# Side-chain changes in a minibinder against 4-carboxymuconolactone decarboxylase

The target is 4-carboxymuconolactone decarboxylase from Nonomuraea, possibly a single domain of it. Its site is mostly helical and combines hydrophobic side chains with polar and charged ones.

Target sequence: MKEPLNFAMTVEHLFAEVWSREAISDRDRRLLLVGLLVGQGLDEAVEVQLETALRTGDLSAEELRETVVFLTHYAGWARGARLNALAEDLIDRVIMN

The starting binder has 83 residues and three helices: SSLGFMSLDELIDFAKDFMEQQKSPKKALNPINVFVTYLYMFREELKDEDDDVADALKELIKEALEIRDEQMEEVLELRRKQQ

The two are predicted to dock like this:
Amino acid sequence: MKEPLNFAMTVEHLFAEVWSREAISDRDRRLLLVGLLVGQGLDEAVEVQLETALRTGDLSAEELRETVVFLTHYAGWARGARLNALAEDLIDRVIMN
Amino acid sequence: SSLGFMSLDELIDFAKDFMEQQKSPKKALNPINVFVTYLYMFREELKDEDDDVADALKELIKEALEIRDEQMEEVLELRRKQQ
């Protein structure tokens, strides 16, 4: 199957082709995706990505707070405030207990 | 919709087949995480279509999150054993 860009194609093709490319890392892809999801206001999807990263150690609490600082300047006040609340709640539930 | 010609029933069938494939103990965590993200994006794009679409996506998201949680625990267990 050809790689489908921005169309409702098989999710399996997207995972097999897009996430296997080597020019950027999986971590790069995760951070790009988080930024996109924050910009779209999809807080539940943001939580899924950040919780996984914290629990697996792929992002530290420090790295997550730096991500929030960076994204807040570009996502707008309302989205930045929600992102900060979400991130601190995740850190409290996953790391600081 | 961003689904092209795919009907709701076809989306549900595809999603269930994909999620069943992700239950293998050797699957990586990233595919299911990305799939959950697509489900949230579909829910947002289709939120005004009708209640049947919203209900189907809600249940698919719930099932996908359960698979993700199980895979995450497996990854964490493997990392603990390697330390």

All structures and shifts in binding described here are computed from predicted interfaces, not measured. Each variant is made from the best design so far, called the template, and compared with it.

## 1. L11A/V53L/L78D

Binder Leu11 lies in helix 1, and Val53 and Leu78 in helix 3. None touches the target steadily. The variant gives a predicted gain and becomes the template.

Ala11 only grazes target Met9, but the binder shifts: its Lys26 and Lys27 form salt bridges with target Asp58 and Asp26, while its Leu29 leaves target Thr52. The benefit may come from this repositioning, which cannot be traced to one change.

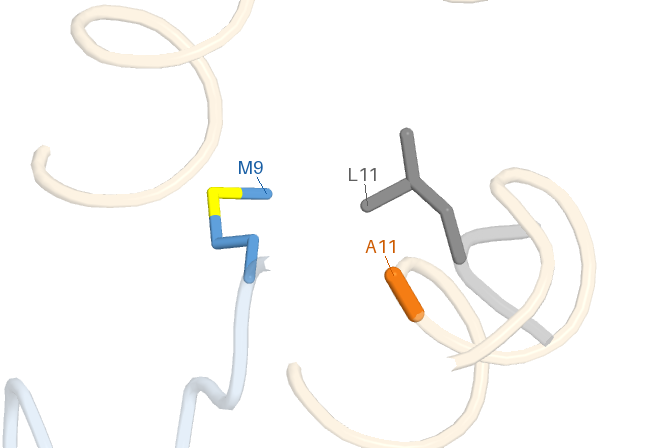
L11A near target Met9, with the old binder laid onto the new pose, the old side chain gray, the new one orange and the target blue. The close-ups each come from a single predicted structure, whose polar contacts are dashed; the text counts only contacts that most of the models share.

## 2. L3Y/T37S/Y38I

In binder helix 2, Thr37 rests against target Leu37 and hydrogen-bonds to target Gln49, while Tyr38 meets target Leu14. Loop residue Leu3 has no steady contact. The modelled interaction gets weaker.

Ser37 keeps the threonine's partners, but Ile38 loses contact, and the shifted binder gives up the Lys26 and Lys27 salt bridges. Isoleucine may lack the reach of the aromatic ring.

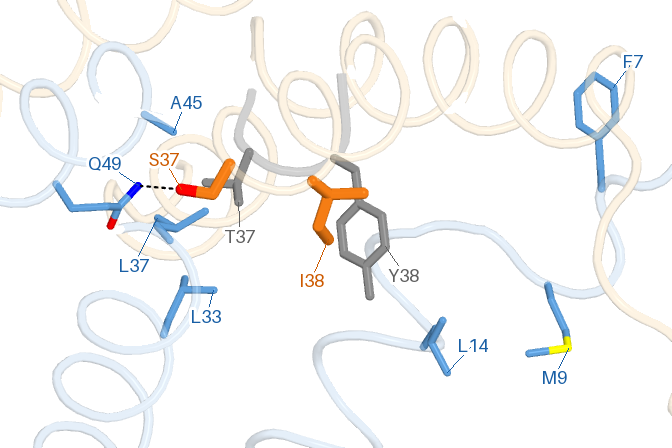
T37S and Y38I with target Leu14, Leu37 and Gln49.

## 3. T37D/D50T/R79V

Binder Thr37 again starts against target Leu37 and Gln49, and loop residue Asp50 has no steady partner. Arg79, in helix 3, contacts target Thr56 and the backbone of target Arg55. The predicted loss is large.

No reliable binding pose emerges, so new contacts cannot be read. One plausible cause is the cost of burying a charged aspartate beside the target's leucines, although the other changes may contribute.

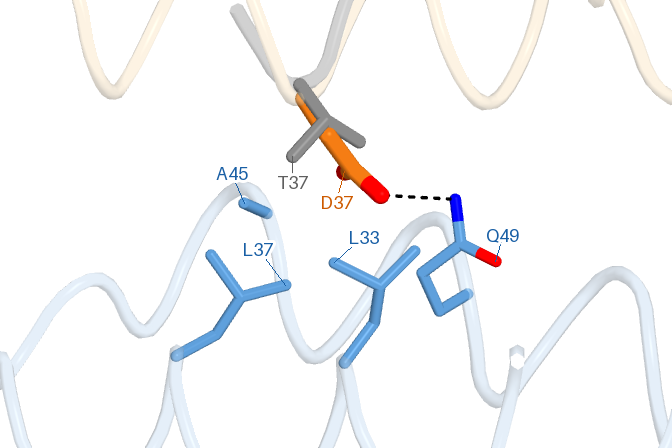
T37D with target Leu33, Leu37, Ala45 and Gln49.

## 4. A15F/N33Y/F42Y

In binder helix 2, Asn33 hydrogen-bonds to target Thr52, and Phe42 lies against target Pro4 and Phe7. Ala15, in helix 1, makes no lasting contact. This variant is expected to be a weaker binder.

Tyr33 spreads over target Arg30, Gln49 and Thr52 without the hydrogen bond. The pose shifts, and helix 3 loses packing against target Val48, Arg55 and Thr56, suggesting that the ring is too bulky here.

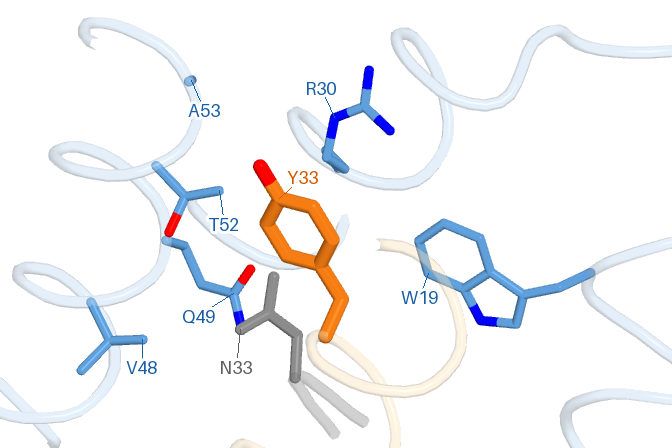
N33Y with target Arg30, Gln49 and Thr52.

## 5. M6K/A56N/R68Q

Binder Arg68, in helix 3, forms a salt bridge with target Glu51 and hydrogen bonds to the target's Thr52 and Val48 backbone. Met6 in a loop and Ala56 in helix 3 lack steady contacts. The modelled interaction gets much weaker.

Gln68 only brushes target Val48 and Thr52, and the Lys26 and Lys27 salt bridges vanish as the binder moves. The shorter, neutral glutamine probably cannot replace arginine's polar network.

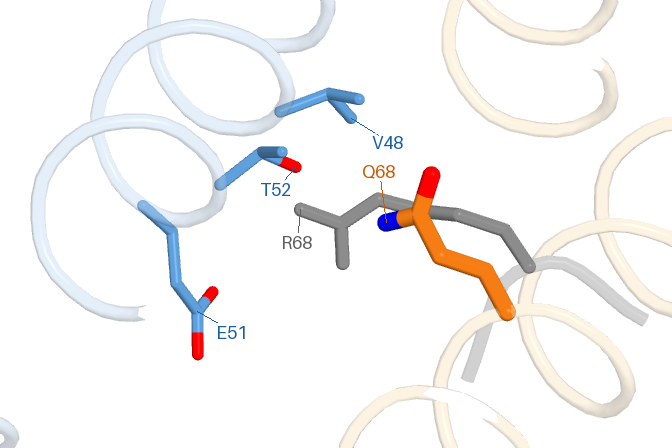
R68Q with target Val48, Glu51 and Thr52.

## 6. P31L/N33D/M41I

Along binder helix 2, Pro31 touches target Phe15, Asn33 bonds to target Thr52, and Met41 skims target Leu37, Gln40 and Leu42. The result is a predicted gain, and these changes are carried forward.

Asp33 keeps the hydrogen bond and adds a salt bridge to target Arg30. Leu31 stays on target Phe15, and Ile41 settles against target Leu37. A complementary charge without extra bulk and closer hydrophobic packing may both help.

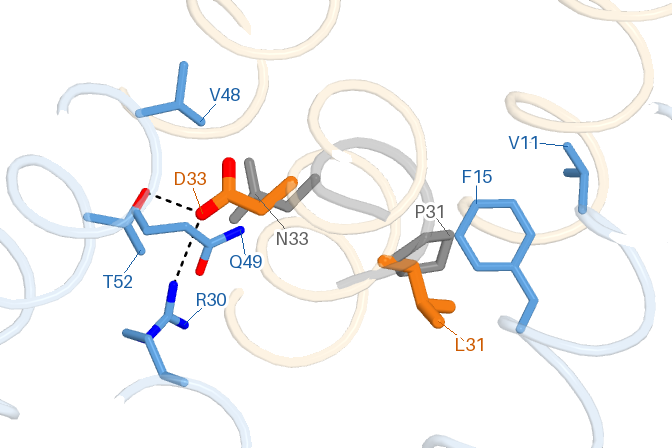
N33D and P31L with target Phe15, Arg30 and Thr52.

## 7. L31V/F35R/F42M

These helix 2 residues cover a hydrophobic patch: Leu31 meets target Phe15, Phe35 meets target Phe7 and Val11, and Phe42 also meets target Phe7. A weaker binder is expected.

None of the replacements holds a steady contact, and binder Phe18 leaves target Phe15. Valine may be too short, arginine too polar and methionine too flexible to cover this surface.

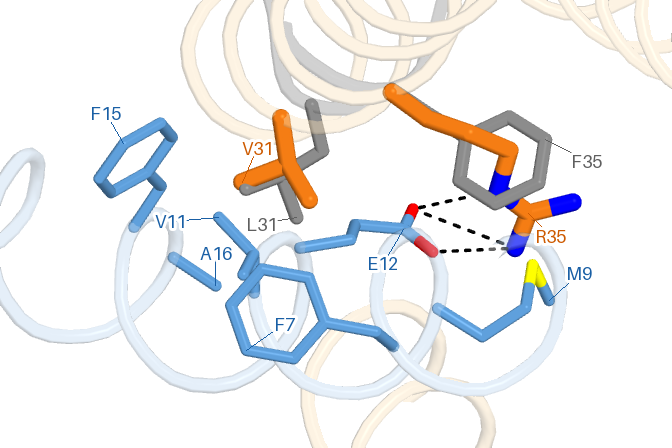
F35R and L31V with target Phe7, Val11 and Phe15.

## 8. L3R/D33E/Y38W

Binder Leu3 grazes target Pro4, Asp33 engages target Arg30 and Thr52, and Tyr38 now lies on target Phe7 and Thr10. The changes bring a predicted loss.

Glu33 and Trp38 keep those partners, while Arg3 has none. Binder Arg68 loses its hold on target Val48, and binder Asn30 its hydrogen bond to target Arg30. The larger side chains at 33 and 38 may disturb neighbouring contacts.

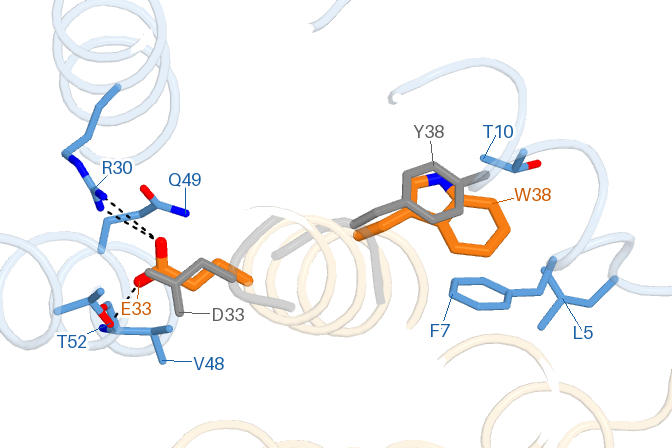
D33E and Y38W with target Phe7, Thr10, Arg30 and Thr52.

## 9. K26G/Y40I/I41F

In binder helix 2, Lys26 pairs with target Asp58, Tyr40 covers target Glu44 and Ala45, and Ile41 touches target Leu37. The modelled interaction weakens.

Gly26 cannot make the salt bridge, Ile40 keeps the tyrosine's partners, and Phe41 trades target Leu37 for Leu42. The missing charge pair, glycine's low helix propensity or the altered packing could each be responsible.

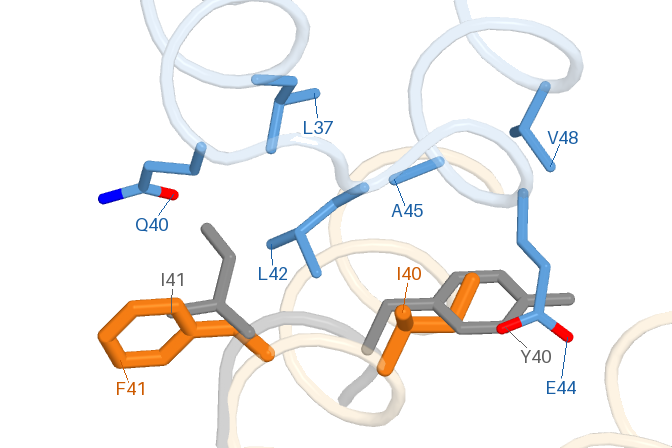
Y40I and I41F with target Leu37, Leu42, Glu44 and Ala45.

## 10. S2I/A11V/N30D

Binder Ser2, in a loop, has no steady contact, Ala11 brushes target Phe7, and Asn30 in helix 2 hydrogen-bonds to target Arg30. Predicted binding is about the same, so the template stays.

Asp30 forms a salt bridge with target Arg30 but sits near target Asp26 and Asp58, so attraction and repulsion may cancel. Val11 only grazes target Ala8.

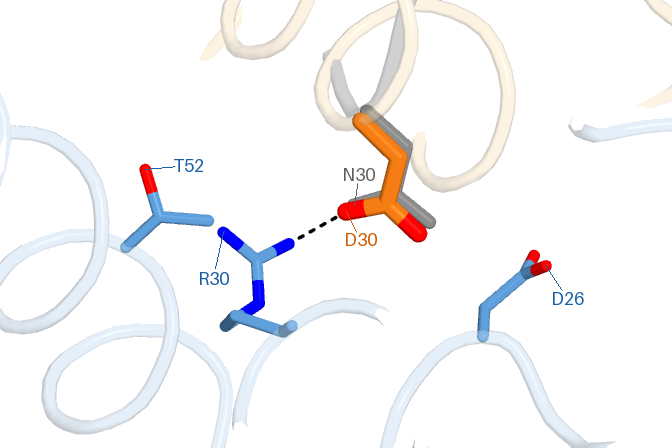
N30D with target Asp26, Arg30 and Thr52.

## 11. F14M/K27R/F42Y

Binder Phe14, in helix 1, rests on target Val11 and Glu12. In helix 2, Lys27 skims target Trp19 and Asp26, and Phe42 contacts target Phe7. The modelled interaction is essentially unchanged.

Met14 moves to target Ala8, Arg27 lies against target Phe15, and Tyr42 stays on target Phe7. These appear to be exchanges of comparable packing.

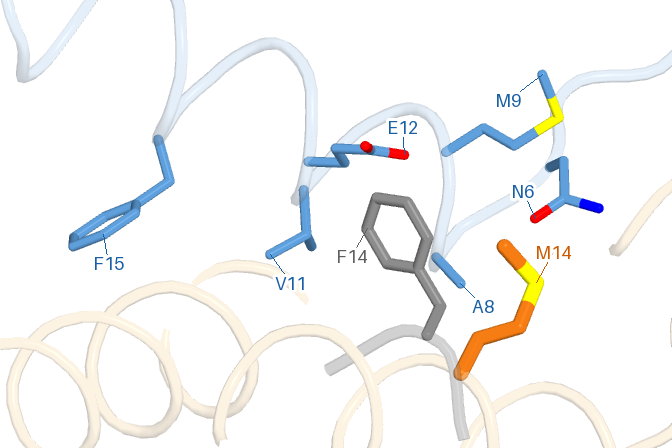
F14M with target Ala8, Val11 and Glu12.

## 12. S2Q/A15I/L60M

Binder Ser2 in the opening loop, Ala15 in helix 1 and Leu60 in helix 3 all lack steady target contacts. No clear gain or loss is predicted.

Gln2 brushes target Pro4, and Ile15 reaches target Val11. The added contact may be too peripheral to matter.

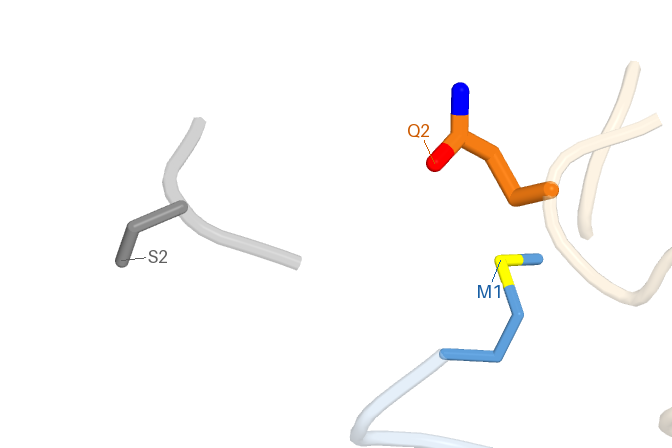
S2Q near target Met1, with the old binder laid onto the new pose.

## 13. A11I/F14D/F42W

Binder Ala11 lightly touches target Phe7, Phe42 packs against that same ring, and Phe14 meets target Val11 and Glu12. The variant is expected to bind about as well as the template.

Ile11 grazes target Leu5 and Ala8, Asp14 contacts target Ala8, and Trp42 covers target Pro4 and Phe7. Tolerance of both aspartate and methionine suggests that the ring at binder position 14 contributes little.

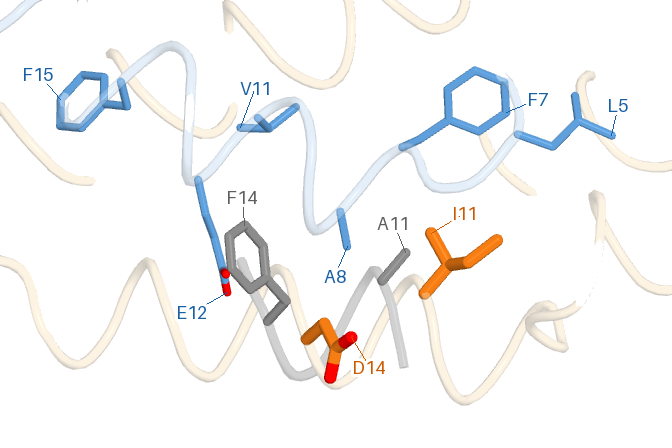
F14D and A11I with target Leu5, Phe7, Ala8, Val11 and Glu12.

## 14. K27E/N30D/L76Q

Binder Lys27 skims target Trp19 and Asp26, Asn30 bonds to target Arg30, and Leu76 in helix 3 leans on target Arg55. Modelled binding holds level.

Glu27 grazes target Phe15, and Gln76 keeps the leucine's partner. Asp30 gains a salt bridge to target Arg30 as binder Asp33 loses its own, so the charge pair seems merely to relocate.

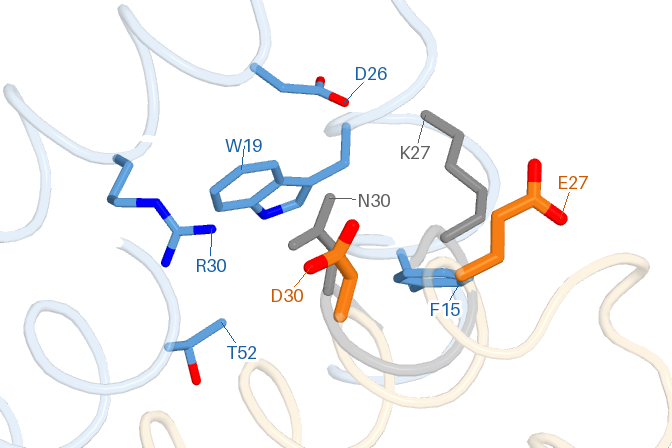
N30D and K27E with target Phe15, Trp19, Asp26 and Arg30.

## 15. K27R/V34G/R79M

Binder Lys27 has only slight contact with target Trp19 and Asp26. Val34, in helix 2, sits against target Leu14 and Trp19, and Arg79 meets the target's Thr56 and Arg55 backbone. The variant is expected to be a stronger binder and becomes the template.

Arg27 forms a salt bridge with target Asp26 and bonds to the target's Trp19 backbone, despite nearby target Arg29. Binder Asn30 also bonds to target Asp26, Gly34 makes only light contact, and Met79 stays on target Thr56. Since K27R came with no predicted gain in variant 11, removing the valine side chain may be what lets arginine reach these partners.

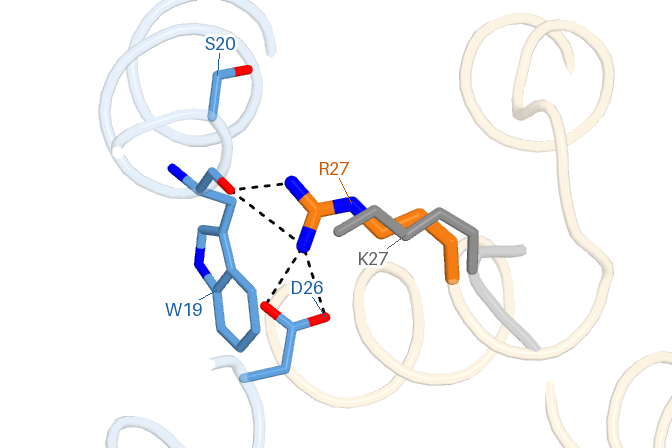
K27R with target Trp19, Ser20 and Asp26.

## 16. G4Y/Y38F/K58S

Binder loop residue Gly4 brushes target Asn6 and Phe7, Tyr38 lies on target Phe7 and Val11, and Lys58 in helix 3 has no steady partner. Predicted binding scarcely moves, and the template is retained.

Tyr4 reaches target Leu5, while Phe38 contacts target Phe7, Val11 and Leu14. The hydroxyl at binder position 38 appears dispensable.

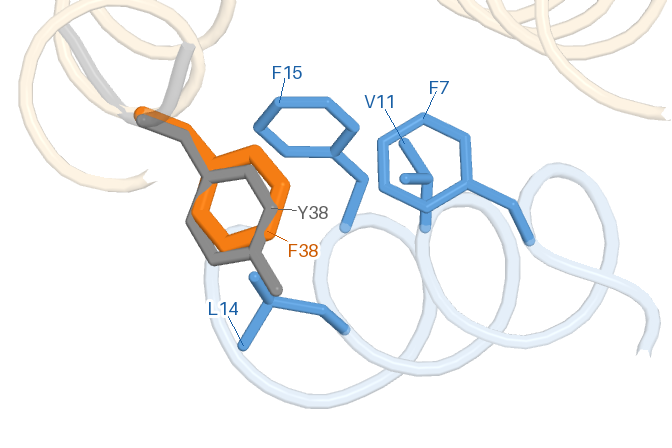
Y38F with target Phe7, Val11, Leu14 and Phe15.

## 17. F14V/A28G/Q82N

Binder Phe14 now touches target Ala8, whereas Ala28 in helix 2 and Gln82 in helix 3 make no lasting contact. The modelled interaction stays about the same, and the changes are not kept.

Val14 meets target Glu12 instead, again suggesting a permissive position.

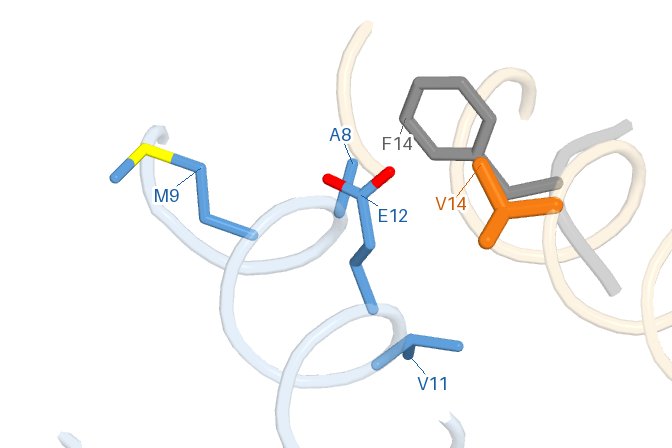
F14V with target Ala8, Met9, Val11 and Glu12.

## The resulting design and what the target wants

The best design is variant 15, which carries L11A/K27R/P31L/N33D/V34G/M41I/V53L/L78D/R79M and is expected to be a much stronger binder than the start.

Final sequence: SSLGFMSLDEAIDFAKDFMEQQKSPKRALNLIDGFVTYLYIFREELKDEDDDLADALKELIKEALEIRDEQMEEVLEDMRKQQ

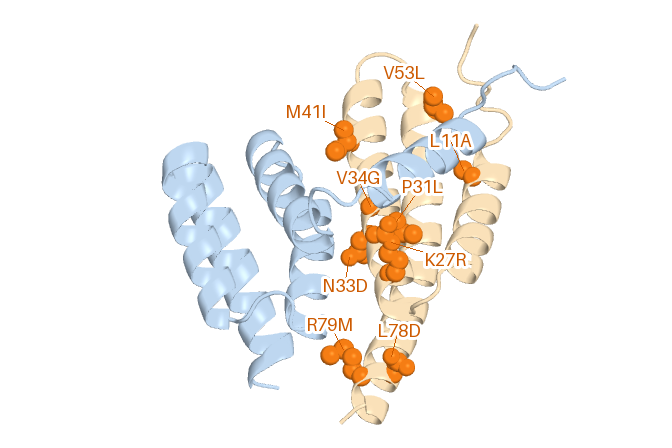
The final complex, with the target pale blue, the binder pale orange and side chains that differ from the start as orange spheres.

Because changes always come in groups, preferences at single positions are inferences. The predictions favor an interface carried by binder helix 2. Its hydrophobic part has aromatic rings at 35, 38 and 42 over target Phe7, Val11 and Phe15, leucine at 31 against target Trp19, and isoleucine at 41 against target Leu37.

The favored polar residues are Lys26 for target Asp58, Asp33 for target Arg30 and Thr52, and neutral Thr37 for target Gln49. Arg27 suits target Asp26 in the design that also carries Gly34 and Met79. From helix 3, Arg68 appears to anchor the binder at target Val48, Glu51 and Thr52. Binder positions 2 and 14 tolerate varied side chains.

In the binder, the predictions favor avoiding charge at 35 and 37, side chains larger than aspartate at 33, isoleucine or tryptophan at 38, and a shorter, neutral replacement for Arg68.